# Fitting a helical minibinder to a bacterial PIN domain

This site on a bacterial PIN domain-containing protein poses a problem of mixed chemistry. Leucine, isoleucine, proline and tryptophan offer nonpolar surface, but they lie among serines, arginines and glutamates that interact well with water. A binder has to cover the oily patches without burying polar groups that then lack a partner. The candidate here is a 63-residue minibinder that faces the target with its second and third helices.

Target sequence: MRVLLDTFPFIWLTSEPSKLSRLSREVLSDQGNEFYLSDASVLELSLKYNDGSLDMPVTPRRWVKEQVKIWNIKSIGMTREYCYRLAELPYHHDDAIDRILAATALAEDMYLLTNEEELSKYPVSILW

Starting binder: SEEEEKEKRVKKLAKEAFKKYKDNPMALLKYVFETYDGMDPEEKEIRDKALALASEYFAEANQ

All structures and binding effects described here, however reasonable they look, are computed and have not been measured. Each trial makes one replacement in the parent sequence, meaning the best design so far, and is judged against that parent.

## Helix 2 and the start of helix 3

Trial 1 makes p.Met26Tyr, near the beginning of helix 2, and the variant underperforms in silico. In the parent sequence, binder Met26 lies against target Ser29, Gln31 and Trp71. With tyrosine there is no reliable model of the complex, so the new contacts are unknown. A rigid, bulky ring may fit this spot less easily than a flexible methionine does. The replacement is dropped.

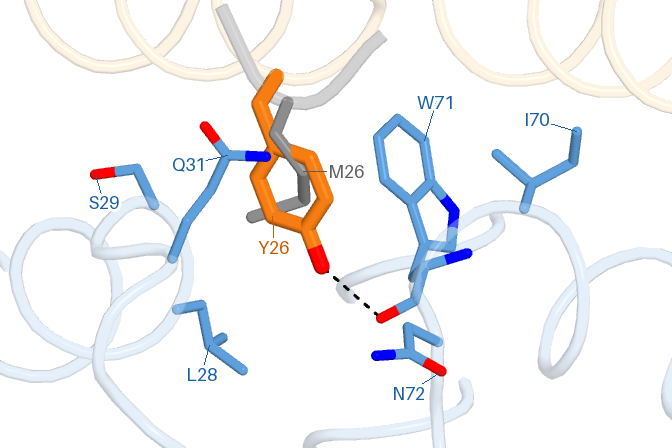
The site of p.Met26Tyr with target Ser29, Gln31 and Trp71, showing the old side chain in gray, the new one in orange and target residues in blue. Dashes in these pictures mark polar contacts in a single prediction; a bond that most other predictions lack is treated as absent in the text.

Trial 2, p.Phe33Gln in the middle of helix 2, is expected to hurt binding. Binder Phe33 touches target Leu13, Pro17, Leu20 and Arg25, a largely nonpolar group if the arginine's carbon chain is included. The glutamine variant cannot be placed on the target with confidence. Presumably a polar amide is a poor substitute for a broad hydrophobic ring here, and Phe33 stays.

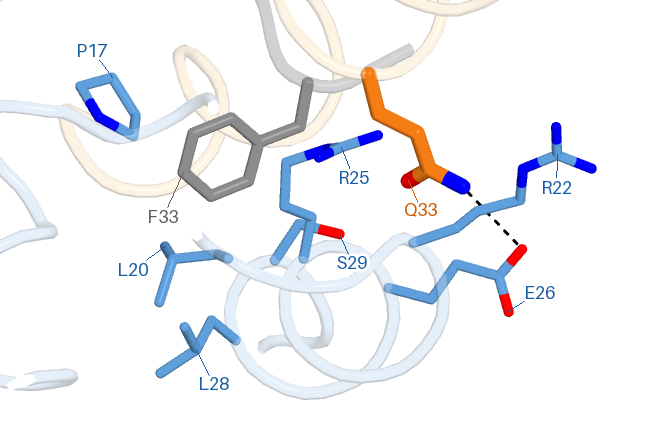
A close view of p.Phe33Gln among target Pro17, Leu20, Arg25 and Leu28.

In trial 3, p.Asp48Leu on helix 3 is far inferior by the score. Binder Asp48 rests against target Glu16, Pro17 and Ser18, and hydrogen bonds to both the side chain and the backbone of that serine. The leucine variant yields no dependable binding geometry. Its side chain has roughly the shape of aspartate but neither charge nor hydrogen-bonding ability, which suggests that polarity matters at this position.

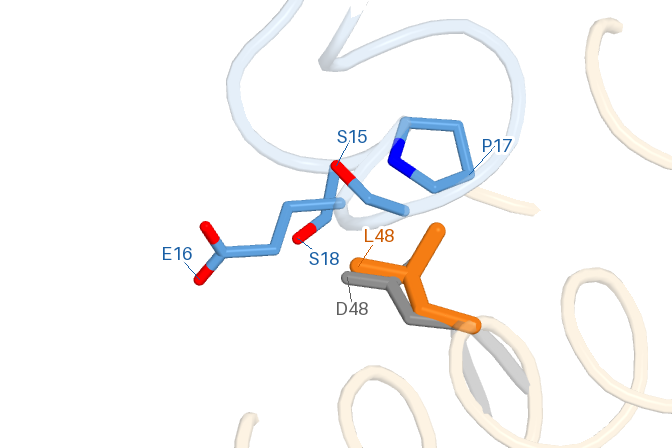
The p.Asp48Leu variant laid onto the earlier design's pose, beside target Glu16, Pro17 and Ser18.

## The connecting loop and the end of helix 3

Trial 4 introduces p.Asp40Ser in the loop between helices 2 and 3, and it outperforms the parent sequence in silico. Neither the aspartate nor the serine keeps a consistent contact with the target, so contacts at this position do not explain the gain. Removing a negative charge from an acidic stretch of the binder might ease repulsion or change how the loop sets the helices, but that is conjecture. Ser40 is carried forward in the parent sequence.

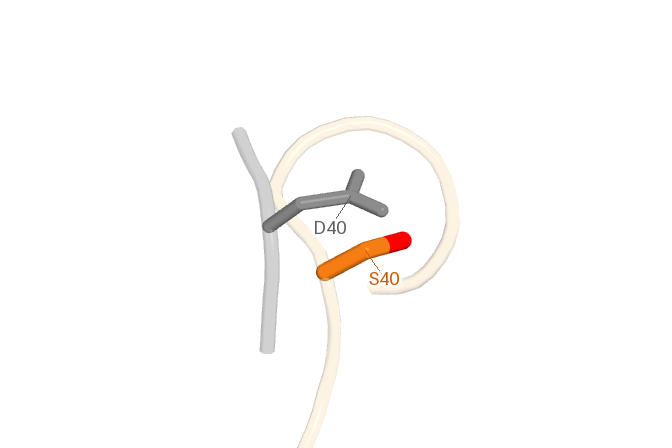
The binder loop at p.Asp40Ser, with no target residue near enough to be drawn.

Trial 5, p.Phe58Val toward the end of helix 3, is expected to hurt a great deal. The ring of binder Phe58 leans on target Ile70, whereas the valine variant has no trustworthy placement. Valine is still hydrophobic, but it probably cannot reach as far. It also branches at the beta carbon, next to the backbone, which generally makes a helix less stable.

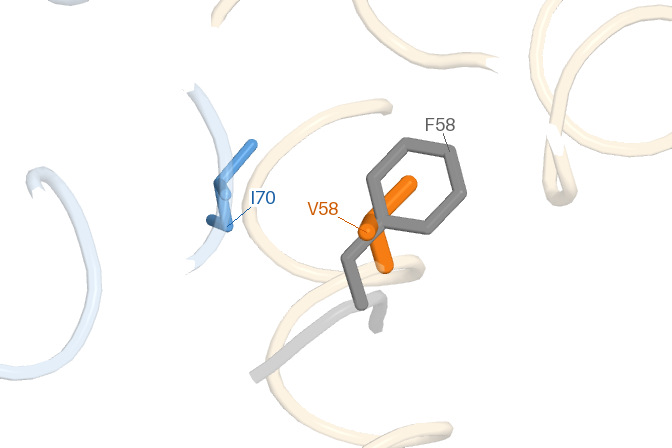
The replacement p.Phe58Val next to target Ile70.

With p.Asn62Gln, at the binder's penultimate residue, trial 6 comes out about level by the score. Binder Asn62 touches target Lys69 and hydrogen bonds to it through the binder backbone, and Gln62 does both as well. A backbone bond needs no particular side chain, which may be why an extra methylene makes so little difference. The parent sequence keeps Asn62.

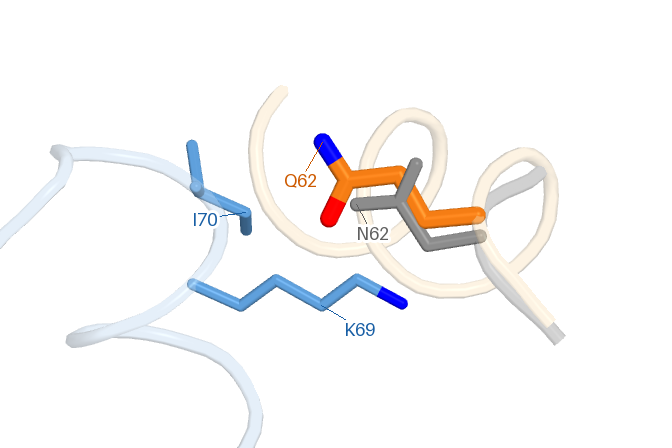
The replacement p.Asn62Gln alongside target Lys69 and Ile70.

## The surface from target Pro17 to Trp71

Trial 7 tests p.Asp48Arg, which underperforms badly in silico. In the model of the current parent, binder Asp48 contacts only target Pro17, without the bonds to Ser18 seen at the start. The arginine variant gives no credible complex. It reverses the charge and adds considerable length, and either change could be responsible. Being polar is apparently not enough at this position.

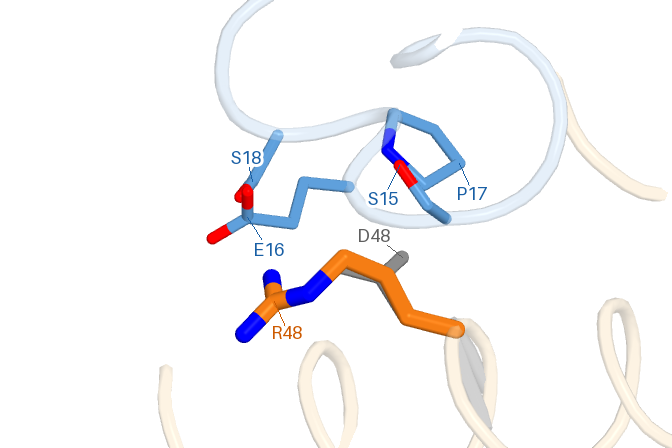
The p.Asp48Arg variant superimposed on the earlier design's pose, with target Ser15 through Ser18.

In trial 8, p.Leu29Val on helix 2 is inferior by the score, and by a wide margin. Binder Leu29 bridges target Leu13 and Trp71, hydrophobic residues from distant parts of the target chain. How the valine variant would sit is uncertain. With one carbon fewer and its branch closer to the backbone, valine may be unable to touch both partners.

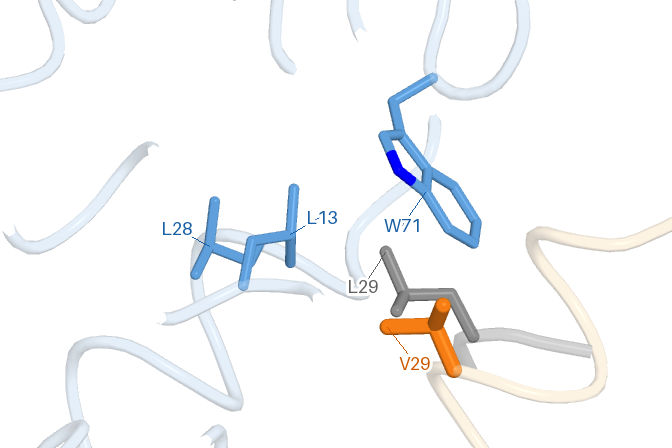
The site of p.Leu29Val, facing target Leu13, Leu28 and Trp71.

Trial 9 makes p.Met26Leu, a replacement that is expected to hurt. Binder Met26 now contacts target Gln31 and Trp71, and Leu26 meets the same pair, so the contacts do not account for the decline. The branched leucine may fit a little differently from the unbranched methionine. Hydrophobic character alone does not seem to decide what suits this position.

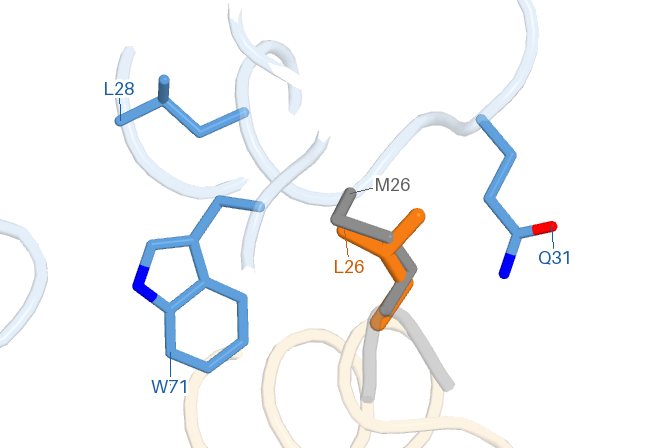
The site of p.Met26Leu, facing target Leu28, Gln31 and Trp71.

## The middle of helix 2

Trial 10, p.Phe33Glu, heavily underperforms the parent sequence in silico. Binder Phe33 still sits among target Leu13, Pro17, Leu20 and Arg25 in the parent, while the glutamate variant finds no well-defined position. A carboxylate could in principle pair with Arg25. More likely, the cost of stripping water from a charge beside two leucines and a proline outweighs any such attraction.

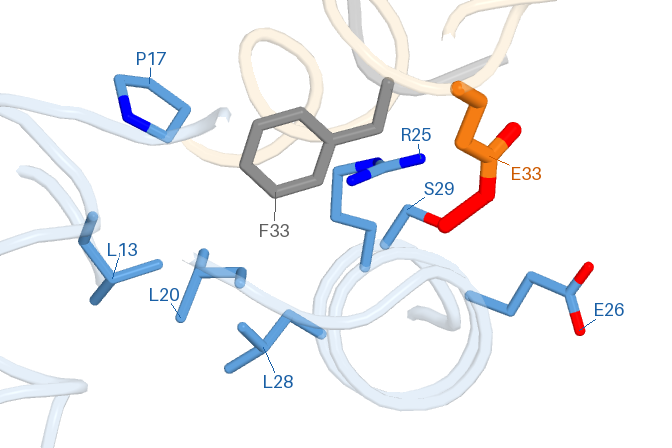
A close view of p.Phe33Glu with target Leu13, Pro17, Leu20 and Arg25.

Trial 11 brings in p.Phe33Ile and is far inferior by the score. No reliable arrangement emerges to show whether isoleucine keeps any of the ring's partners. Because isoleucine is strongly hydrophobic, buried polarity cannot be the whole explanation for the losses at binder position 33. The reach and flat shape of phenylalanine probably matter too.

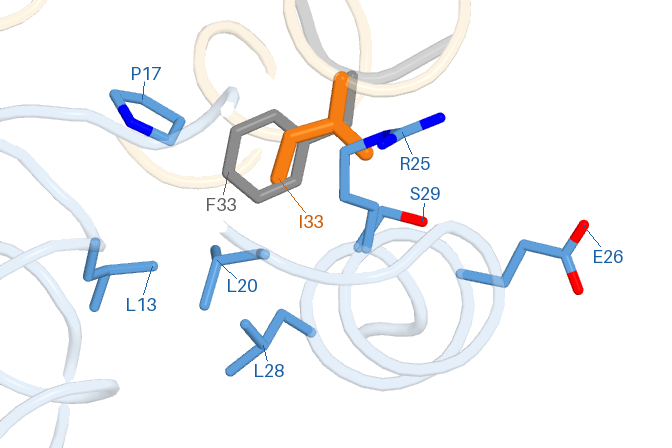
The replacement p.Phe33Ile amid target Leu13, Pro17, Leu20 and Arg25.

In trial 12, p.Phe33Asp is expected to hurt severely. The parent's aromatic contact with the patch around target Leu13 gives way to a complex that cannot be modelled with confidence. Aspartate plausibly combines both liabilities, being charged and too short to fill the space, and it is also a poor helix former. The parent sequence retains Phe33.

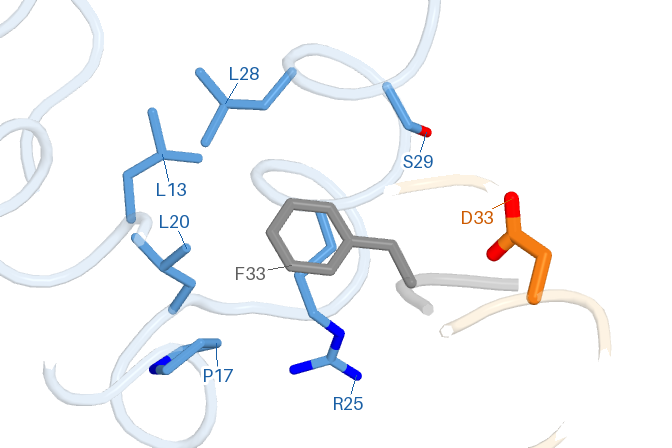
The p.Phe33Asp variant placed on the earlier design's pose, near target Leu13, Pro17, Leu20 and Arg25.

Trial 13 tests p.Leu29Ile, and the variant underperforms in silico by a large margin. Binder Leu29 spans target Leu13 and Trp71, but its isomer leaves the binding geometry unresolved. The two side chains have the same atoms, so size is an unlikely cause. Isoleucine shares beta branching with the valine of trial 8, which points to side-chain shape, helix stability or both as the reason leucine is preferred.

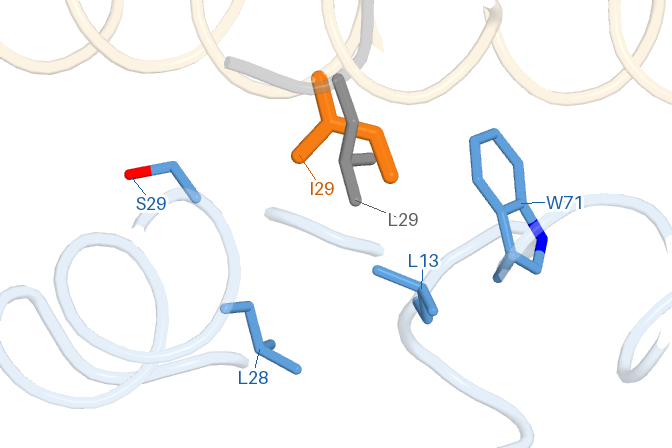
The replacement p.Leu29Ile with target Leu13, Leu28, Ser29 and Trp71.

## The polar borders near target Ser18 and Glu66

Trial 14 applies p.Asp48Leu to the parent sequence that now carries Ser40, and the result is again far inferior by the score. Here binder Asp48 only touches target Pro17, and the leucine variant once more lacks a convincing placement. Since this parent has no steady hydrogen bonds from Asp48 to target Ser18, losing those bonds cannot be the general explanation. The aspartate may instead matter through its charge or its ease of hydration at the edge of the interface.

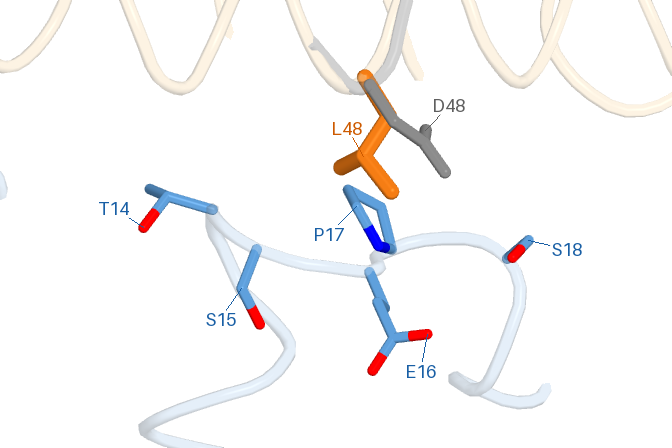
The p.Asp48Leu variant overlaid on the earlier design's pose, with target Thr14 through Ser18.

Trial 15, p.Tyr36Trp near the end of helix 2, is expected to hurt. Binder Tyr36 lies against target Pro17, Ser18 and Arg25 and hydrogen bonds to the Ser18 backbone. Tryptophan keeps those neighbors but loses the bond. Elsewhere, binder Phe33 gains a contact with target Leu28, and binder Leu51 gains one with target Thr14. The added packing does not appear to make up for a well-placed tyrosine hydroxyl, and Tyr36 stays.

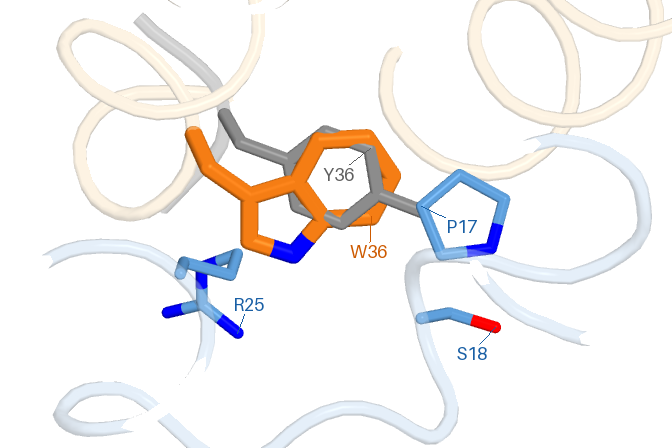
A close view of p.Tyr36Trp beside target Pro17, Ser18 and Arg25.

In trial 16, p.Ala59Gln on helix 3 underperforms sharply in silico. The small binder Ala59 sits against target Glu66, and no dependable complex is predicted with glutamine in its place. Where a methyl group already reaches the target, a longer side chain may push the two surfaces apart.

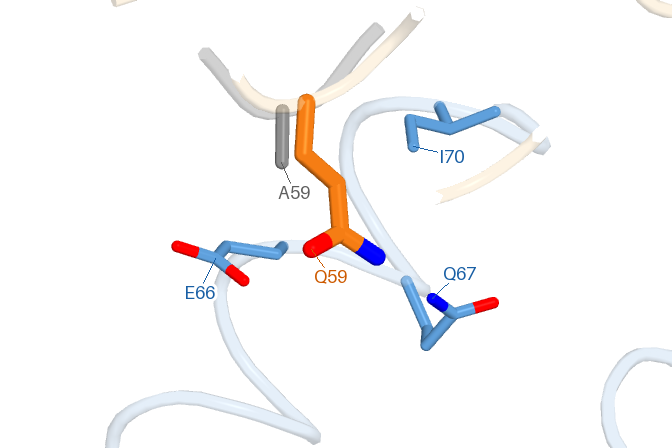
The site of p.Ala59Gln, opposite target Glu66, Gln67 and Ile70.

Trial 17 makes p.Asp48Asn, which is inferior by the score. Both binder residues touch target Pro17, so the contacts offer no explanation. Asparagine keeps the size and polarity of aspartate while removing its charge, and it costs less than leucine or arginine does. Taken together, these variants suggest that a short polar side chain suits the position and that a negative charge adds something further.

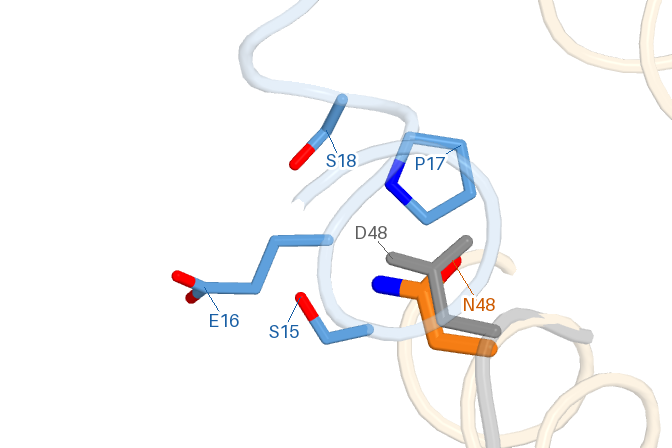
The replacement p.Asp48Asn beside target Ser15, Glu16, Pro17 and Ser18.

## The first turn of helix 2

Trial 18 introduces p.Met26Pro, and it outperforms the parent sequence in silico by a wide margin. Binder Pro26 contacts target Gln31 and Trp71, just as methionine does, but the surrounding contacts shift. Binder Asn24 gains a hydrogen bond to target Gln31, binder Leu29 reaches target Ser29, and binder Leu51 meets target Trp71. In exchange, binder Pro25 loses its contact with target Trp71, and binder Lys30 no longer touches target Ser29.

Proline disrupts the middle of a helix but is often welcome in the first turn, where no backbone NH is needed for helical hydrogen bonding. Its compact ring may stiffen the start of helix 2 and let the binder settle in a way that the larger methionine, leucine and tyrosine do not allow. The replacement is kept.

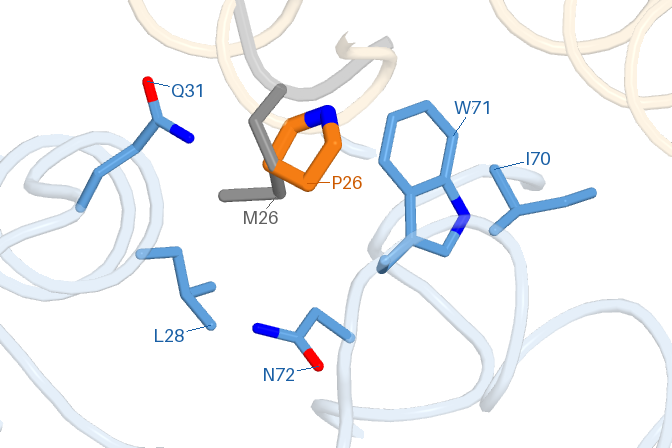
A close view of p.Met26Pro with target Gln31, Ile70 and Trp71.

## The interface as a whole

The best design overall carries p.Met26Pro and p.Asp40Ser. It is far superior to the starting binder by the score, and its interface is predicted with confidence.

Final binder: SEEEEKEKRVKKLAKEAFKKYKDNPPALLKYVFETYDGMSPEEKEIRDKALALASEYFAEANQ

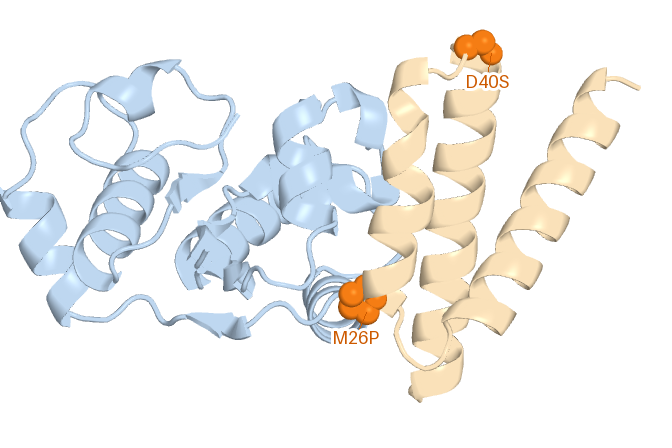
The whole final complex, with the target in pale blue, the binder in pale orange and the side chains from p.Met26Pro and p.Asp40Ser as orange spheres.

The predictions favor a hydrophobic center with specific shapes. Binder position 33 does best as phenylalanine against target Leu13, Pro17 and Arg25, and position 29 as leucine between target Leu13 and Trp71. Position 58 does better as phenylalanine than as valine, and in the final model its ring covers target Ile70 and Trp71. Beta-branched substitutes fare very poorly at all three positions, and polar or acidic ones are also disfavored at 33.

Around that center, the models prefer binder Tyr36, which bonds to the backbone of target Ser18, a short acidic Asp48 beside target Pro17, and a small Ala59 opposite target Glu66. Binder Asp37 forms salt bridges with target Arg22 and Arg25, and binder Asn24 bonds to target Gln31, although no trial tests either residue. Binder position 62 accepts asparagine and glutamine about equally.

The predicted gains come from proline at binder position 26, facing target Gln31 and Trp71, and from serine at loop position 40, away from the target. Overall, the predictions favor keeping these two along with the central leucine and aromatic rings, while avoiding larger side chains at 26, 36 and 59 and any removal or reversal of the charge at 48.